# Fitting a nanobody to ribosomal protein bS6

How can one binder satisfy a row of negative charges, a strand with backbone groups available for hydrogen bonding, and the nonpolar side chains between them? That is the problem posed by this site on bS6, a protein of the bacterial small ribosomal subunit. The structures and binding effects described here may be plausible, but all are computed and none is measured.

The target sequence: MRRYETIFIVRPNIAEDEIEAITGKATATIEGDGGIIFRINNWGLKKLAYLIKKESQGYYVYVDYAGVPASVAEIERIFRIDDRVLKYLTVKLSDSCDPEKVKEQLANAEPEAVPDDENIEDEESETANEE

The starting nanobody: QVQLVETGGGLVQAGGSLRLSCAASGSTRNIAVYGWFRQAPGKEREFVATIVKYGSPTYYADSVKGRFTISRDNGKNMVYLQMHSLKPEDTAIYYCAADTEWYAGRRDRFAYWGQGTQVTVSS

Modelled complex:
Amino acid sequence: MRRYETIFIVRPNIAEDEIEAITGKATATIEGDGGIIFRINNWGLKKLAYLIKKESQGYYVYVDYAGVPASVAEIERIFRIDDRVLKYLTVKLSDSCDPEKVKEQLANAEPEAVPDDENIEDEESETANEE
Amino acid sequence: QVQLVETGGGLVQAGGSLRLSCAASGSTRNIAVYGWFRQAPGKEREFVATIVKYGSPTYYADSVKGRFTISRDNGKNMVYLQMHSLKPEDTAIYYCAADTEWYAGRRDRFAYWGQGTQVTVSS
């Protein structure tokens, strides 16, 4: 399995049950393909550097996981067709990972902040923005 | 601000069962993980269980695995700890905790804590 991180941004007035449904569908897709979730961080409301779908703020969610490329394609397809999702980006952190080593490292480390937009791969962003 | 209120503690005989509840209120939209911890008299607070808000990972301390079950209602701000086969060693104040960040193996440093509920297991 490869190591990925995905950041997605949803509309700022999103209800708690909607955030849970969107995030849960992504994690279920990853886990359903044999993936493993390492981190979830609800970064919350942030100002956007520019308007996206007429919104000046967005609700940020960060997910760090081991998975297969097919899972990434599916979660991004789901985000692309969901009007509540403003933007998403997935970054491949490594071509392979040892999930048990990652879990051990995280158990011994302090939580890290979610990376900002400069860590987002452009090809995924271009796909998201073509609509 | 997140407020956590535990209920369901009490006195129970060894081998018995209890179900603890934790009600979360306030700014709960950002919560990613809930946990249960406990502190016995004269001991450090110890991890019991965690549940990730959006997925399947649940984690248990070895001392409670197979006897305790953490759960929650999807879309609701209630977290439960079902305790079976209770032992005198399970006597402690049980605390609910929450955080906006979850990572695998997280067993401490939660941002929000309840006031605790007493569980007493008599022999």

Residues are numbered sequentially along each chain, without an antibody numbering scheme. At the start, the binder's CDR1 loop lies near target E16 and Y59, CDR2 faces the helix bearing target E20 and E31, and CDR3 pairs with the target strand from F38 to N42. Each step edits the best design so far and is compared with it.

## CDR3 beside the target strand

What happens with E101->Q, which removes the charge from a CDR3 residue resting against target N41?

The variant is expected to be a stronger binder, and the edit is carried forward. Q101 still touches target N41 and adds a hydrogen bond to the backbone of target E112, while binder A104 gains contact with target F38. An amide can donate a hydrogen bond where a carboxylate cannot, and a neutral group probably sits more comfortably beside this acidic loop.

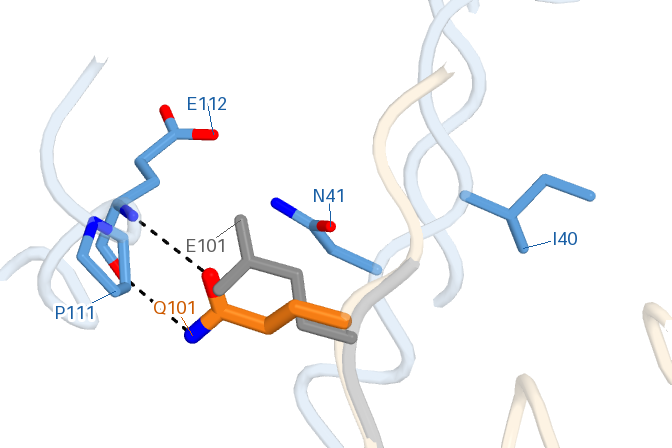
E101->Q is shown with the old side chain in gray, the new one in orange, and target I40, N41, P111 and E112 in blue. Only one of the repeated predictions is pictured each time, with dashes for its possible hydrogen bonds; the text counts only contacts that most of the models share.

## The CDR1 and CDR2 contacts

In CDR2, G55 only grazes target E31. What does adding a ring, G55->H, do?

Predicted binding is about the same, so the edit is set aside. H55 lies against target G24 and A28, but binder K53 loses its close packing with target E16. The gain and the loss may cancel.

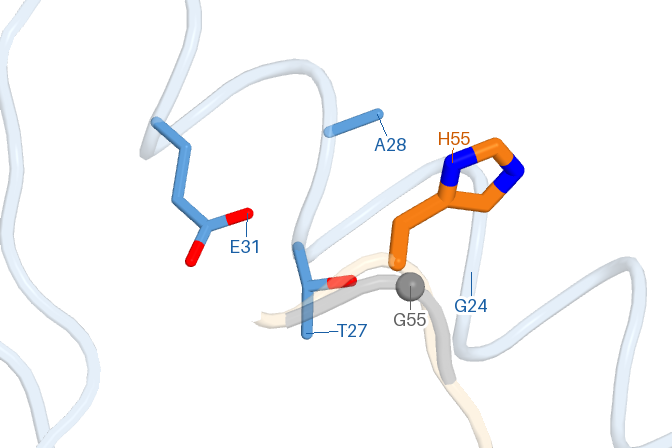
G55->H is shown beside target G24, T27, A28 and E31.

N30 in CDR1 touches and hydrogen-bonds to target Y59, and its backbone bonds to target N42. How does N30->Y fare?

This is a far poorer predicted binder, and N30 stays. The tyrosine reaches target G44, Y59 and P115 but makes neither hydrogen bond. Binder T28 also loses its bond to target E16, and binder R29 its bonds to the backbone of target P12 and I14. The bulky ring seems to displace a whole polar network.

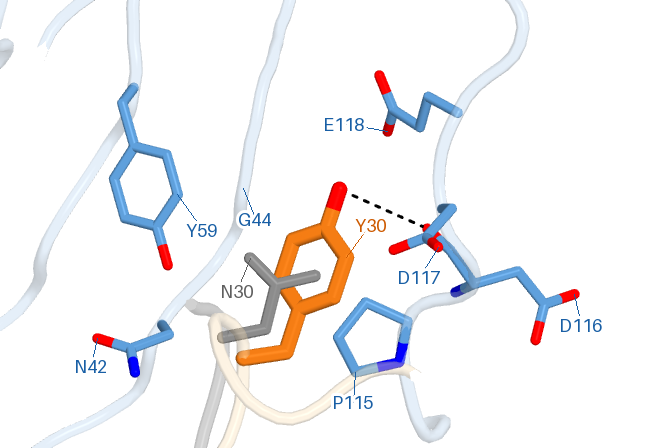
N30->Y appears with target N42, G44, Y59 and P115.

The backbone of I31 in CDR1 bonds to target N42, and S56 in CDR2 hydrogen-bonds to target E31. What follows from I31->Q together with S56->V?

Expected binding hardly moves, and neither edit is kept. Q31 only brushes target N42, and V56 exchanges the hydrogen bond for contact with target I37. Packing is also lost between binder R29 and target I19, and between binder K53 and target E16. The new nonpolar contact may offset these losses, though the two edits cannot be judged separately.

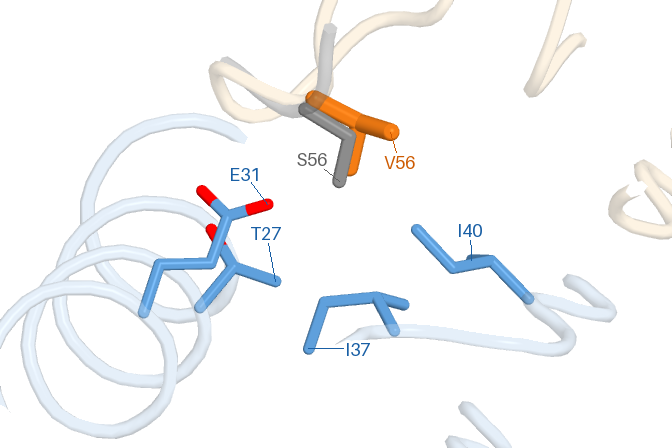
S56->V is drawn with target T27, E31, I37 and I40.

V52 in CDR2 scarcely reaches target I40. What if V52->L lengthens it?

The result is expected to be a weaker binder and is dropped. L52 does settle against target I40, so the contacts do not explain the outcome. One possibility is that leucine crowds the binder's own loops.

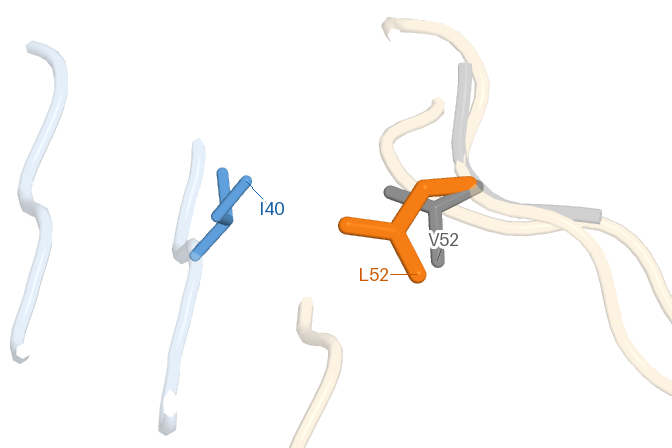
V52->L is shown next to target I40.

## Along the strand and its flanks

T100 in CDR3 pairs backbone to backbone with target N42. Does its side chain matter, as in T100->E?

It appears to: the variant is a poorer predicted binder and is not kept. E100 retains the backbone bond and gains nothing. The contacts offer no clear cause, but an unpaired negative charge may be costly near the target's acidic tail.

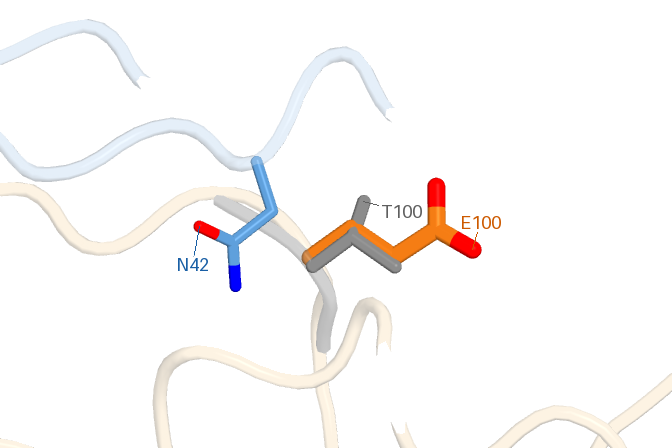
T100->E is shown opposite target N42.

What comes of combining G55->H, T100->S and R109->Y? Beforehand, G55 in CDR2 skims target E31, T100 pairs with target N42, and R109 in CDR3 forms a salt bridge with target E110 while touching P111.

The combination is a better predicted binder and becomes the best design so far. H55 now hydrogen-bonds to target E31 and lies against E31 and I37. S100 keeps the backbone pairing. Y109 gives up the salt bridge but stays on target P111, where binder R106 joins it. Aromatic rings often suit proline surfaces, yet no single edit can take the credit. Since G55->H alone made little difference, the gain probably depends on one or both of its companions.

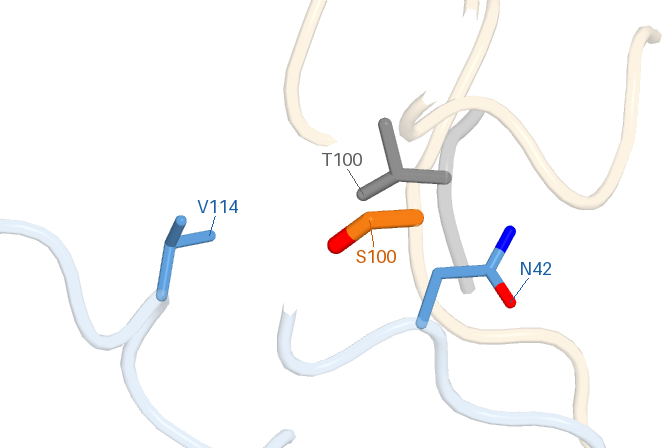
T100->S is drawn with target N42 and V114.

A104 in CDR3 touches target F38 and shares a backbone hydrogen bond with it. How is the much larger side chain of A104->Y received?

The variant is expected to bind about as well, so alanine remains. Y104 keeps the backbone bond and leans on target K103 and L106 in place of F38, while binder Y103 gains contact with target P111. There seems to be room for a ring here, but little reward for it.

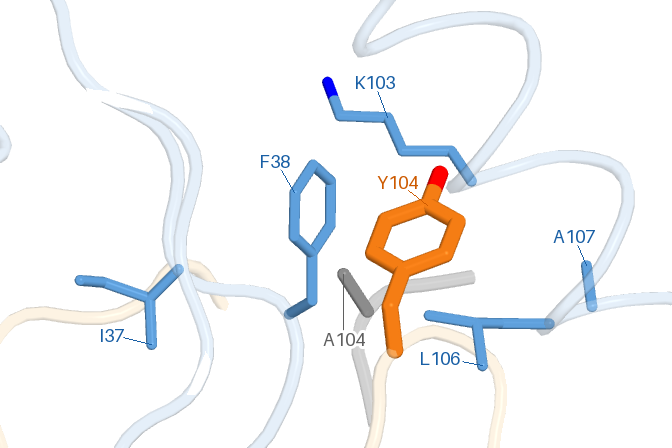
A104->Y appears among target I37, F38, K103, L106 and A107.

K53 in CDR2 lies against target E16 and E20, forming a salt bridge with E16. In CDR3, Y103 rests on target R39 and L106, and G105 just reaches target K103 and A107. What do K53->D, Y103->F and G105->A do together?

They give a far poorer predicted binder, and all are discarded. The variant cannot be placed reliably on the target, so its contacts are unknown. Putting an aspartate beside two glutamates is a plausible cause, but the lost hydroxyl or the replacement of a flexible glycine could also contribute.

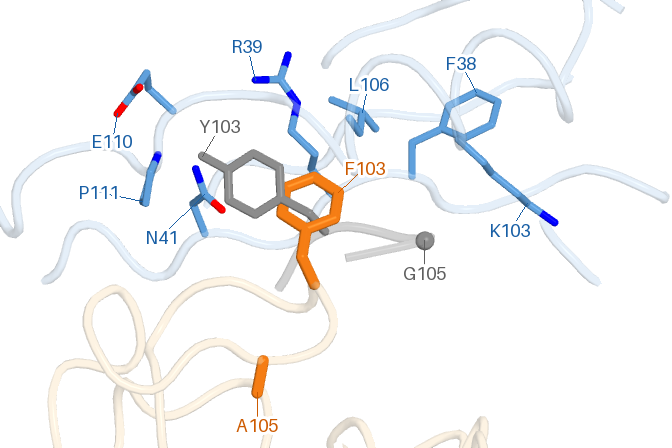
Y103->F and G105->A are overlaid on the earlier design's pose, near target R39, K103, L106 and P111.

W102 in CDR3 spreads across target I37, F38, R39 and I40, and pairs with the backbone of I40. What is the effect of W102->E?

This design is expected to be a much weaker binder, so tryptophan stays. E102 preserves the backbone bond but loses all of that packing. Strand pairing alone appears insufficient: the broad indole ring probably buries surface that a smaller, charged side chain cannot.

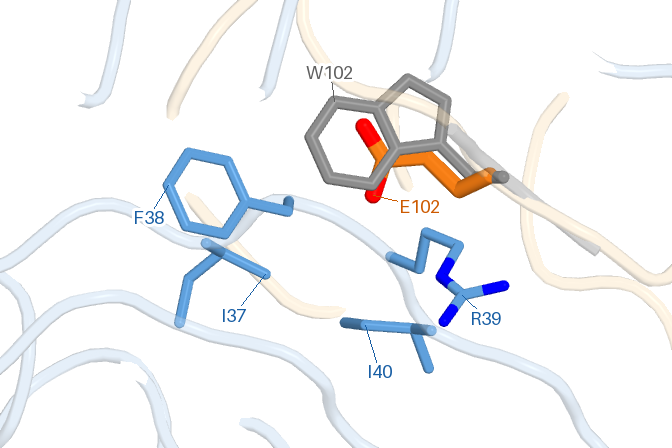
W102->E is shown along target I37, F38, R39 and I40.

## Charged and polar contacts across the loops

R29 in CDR1 hydrogen-bonds to the backbone of target P12 and I14 and touches E16, I19 and Y59. Q101 in CDR3 touches target N41 and bonds to the backbone of target E112. How do R29->E and Q101->K change things?

The pair makes a poorer predicted binder and is left behind. E29 keeps a backbone bond to target Y59, but loses the bonds to P12 and I14 and brings its charge close to E16. K101 touches target N41 without bonding to E112. Binder K53 and H55 also lose packing against target E16 and E31, respectively. Repulsion and lost hydrogen bonds are likely causes, in unknown proportions.

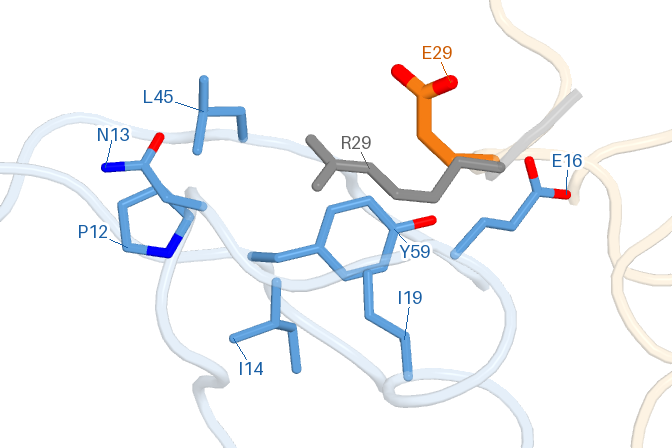
R29->E is drawn with target P12, I14, E16, I19 and Y59.

In CDR2, V52 makes only glancing contact with target I40, as P57 does with target E31. What about V52->P with P57->E?

The variant is expected to be a stronger binder, and both edits are carried forward. P52 has no stable contact with the target, while E57 forms a salt bridge with target K103. Binder R29 gains a backbone bond to target N42, and in the framework N74 bonds to target E20 as R72 loses its salt bridge there. Binder H55 loses its hydrogen bond to target E31, and binder A104 its packing with target F38. The new charge pair may help, as may a loop reshaped by moving the proline, but neither effect is isolated.

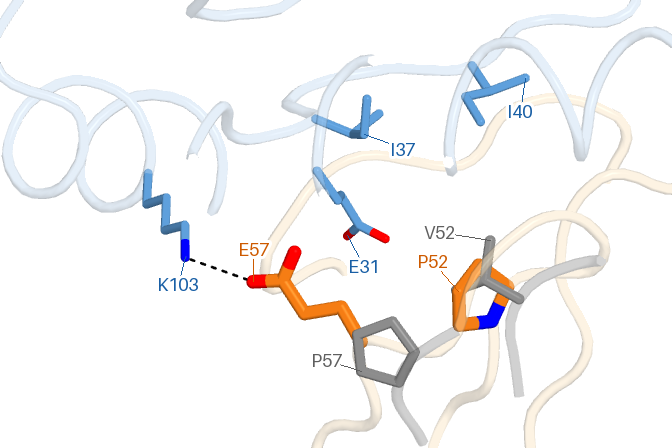
P57->E and V52->P appear with target E31, I37, I40 and K103.

Binder Q101 now lies against target N41, P111 and E112, still bonding to the E112 backbone. What does Q101->H bring?

It is a comparable predicted binder, so glutamine is retained. H101 keeps the hydrogen bond and touches target N41, E112 and V114, while binder R29 loses its backbone bond to target N42. Histidine can probably fill the same role as a neutral hydrogen-bond donor.

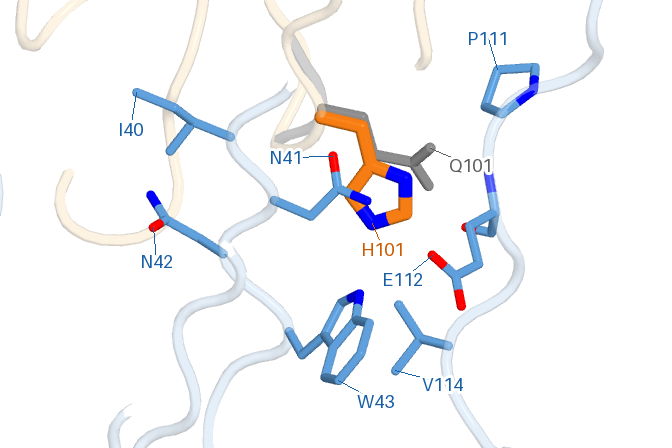
Q101->H is shown near target N41, P111, E112 and V114.

## Between helix and strand

Y54 in CDR2 nestles among target I19, E20, T23, I40 and N42, hydrogen-bonding to N42 and, through its own backbone, to T27. S100 in CDR3 pairs with the backbone of target N42. What happens when Y54->F and S100->G remove both hydroxyls?

The result is a much poorer predicted binder, and neither edit survives. F54 keeps most of the packing but loses target I40 and both hydrogen bonds. G100 still pairs with target N42. In CDR1, R29 and N30 lose their backbone bonds to target N42, and R29 also loses its bond to target Y59. Binder H55 and R72 regain their bonds to target E31 and E20, evidently without compensating. The tyrosine hydroxyl may organize the network around target N42, although glycine could also loosen CDR3.

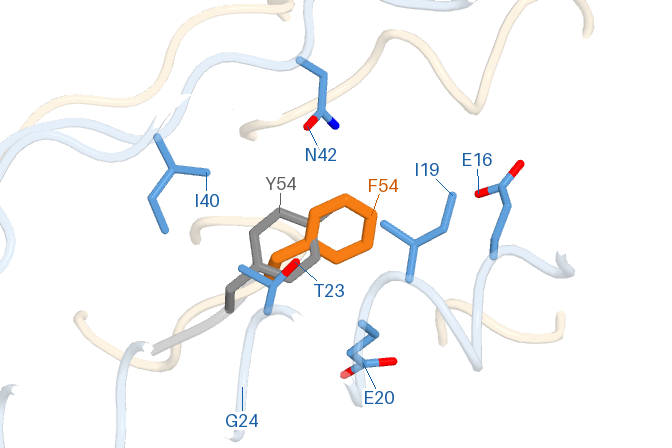
Y54->F is drawn among target I19, E20, T23, I40 and N42.

Binder H55 rests on target E31 and I37, and binder Q101 touches target N41, P111 and E112, bonding to the last. How does the design respond to H55->G and Q101->E, which restore the starting residues?

It is expected to be a weaker binder, so the best design so far stands. G55 hardly reaches target T27 and E31, and E101 touches target R39 and N41 without bonding to E112. Binder K53 shifts its packing from target E16 to E20, where it gains a salt bridge, and binder Y54 touches target T27 but loses both hydrogen bonds. The decline agrees with the earlier benefit of E101->Q alone, though losing the histidine may contribute.

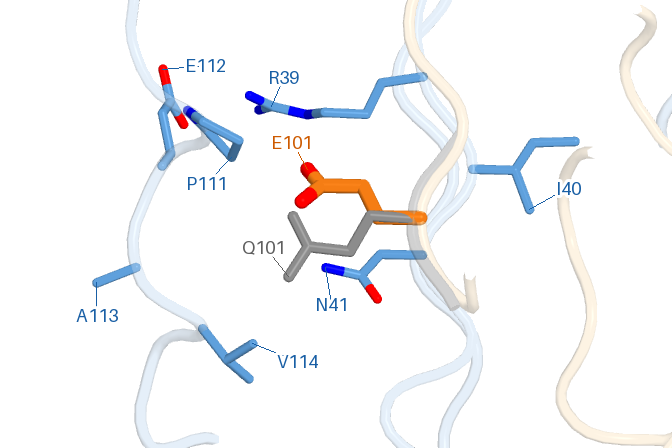
Q101->E appears with target R39, N41, P111 and E112.

## The whole interface

The best design overall carries V52->P, G55->H, P57->E, T100->S, E101->Q and R109->Y. It is a far better predicted binder than the starting nanobody, and its interface is modelled with confidence.

Its sequence: QVQLVETGGGLVQAGGSLRLSCAASGSTRNIAVYGWFRQAPGKEREFVATIPKYHSETYYADSVKGRFTISRDNGKNMVYLQMHSLKPEDTAIYYCAADSQWYAGRRDYFAYWGQGTQVTVSS

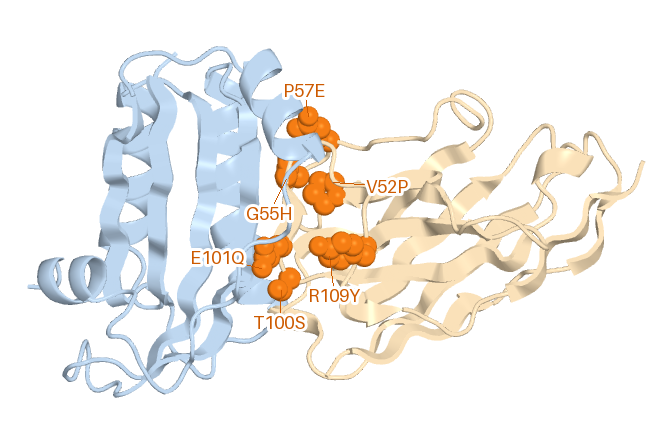
The final complex shows the target in pale blue and the binder in pale orange, with side chains that differ from the start as orange spheres.

The predictions favor a binder whose CDR3 backbone pairs with the target strand at binder positions 100, 102 and 104, with the large ring of W102 covering that strand. Position 101 does best with a neutral donor, glutamine or histidine, that reaches the backbone of target E112. A small hydroxyl-bearing residue appears to suit position 100.

Elsewhere, the predictions favor keeping the binder's polar network: positive R29 and K53 near target E16, compact N30 against target Y59, and Y54 bonding to target N42. Binder H55 by target I37, E57 opposite target K103, Y109 on target P111, and P52 all belong to favorable combinations, though their separate benefits are unproven.

The edits to avoid, by these predictions, are a bulky ring at binder position 30, leucine at 52, and glutamate at 100, 101 or 102. Acidic residues at 29 and 53, and removing the hydroxyls at 54 and 100, also look unfavorable, although that evidence comes only from combined edits.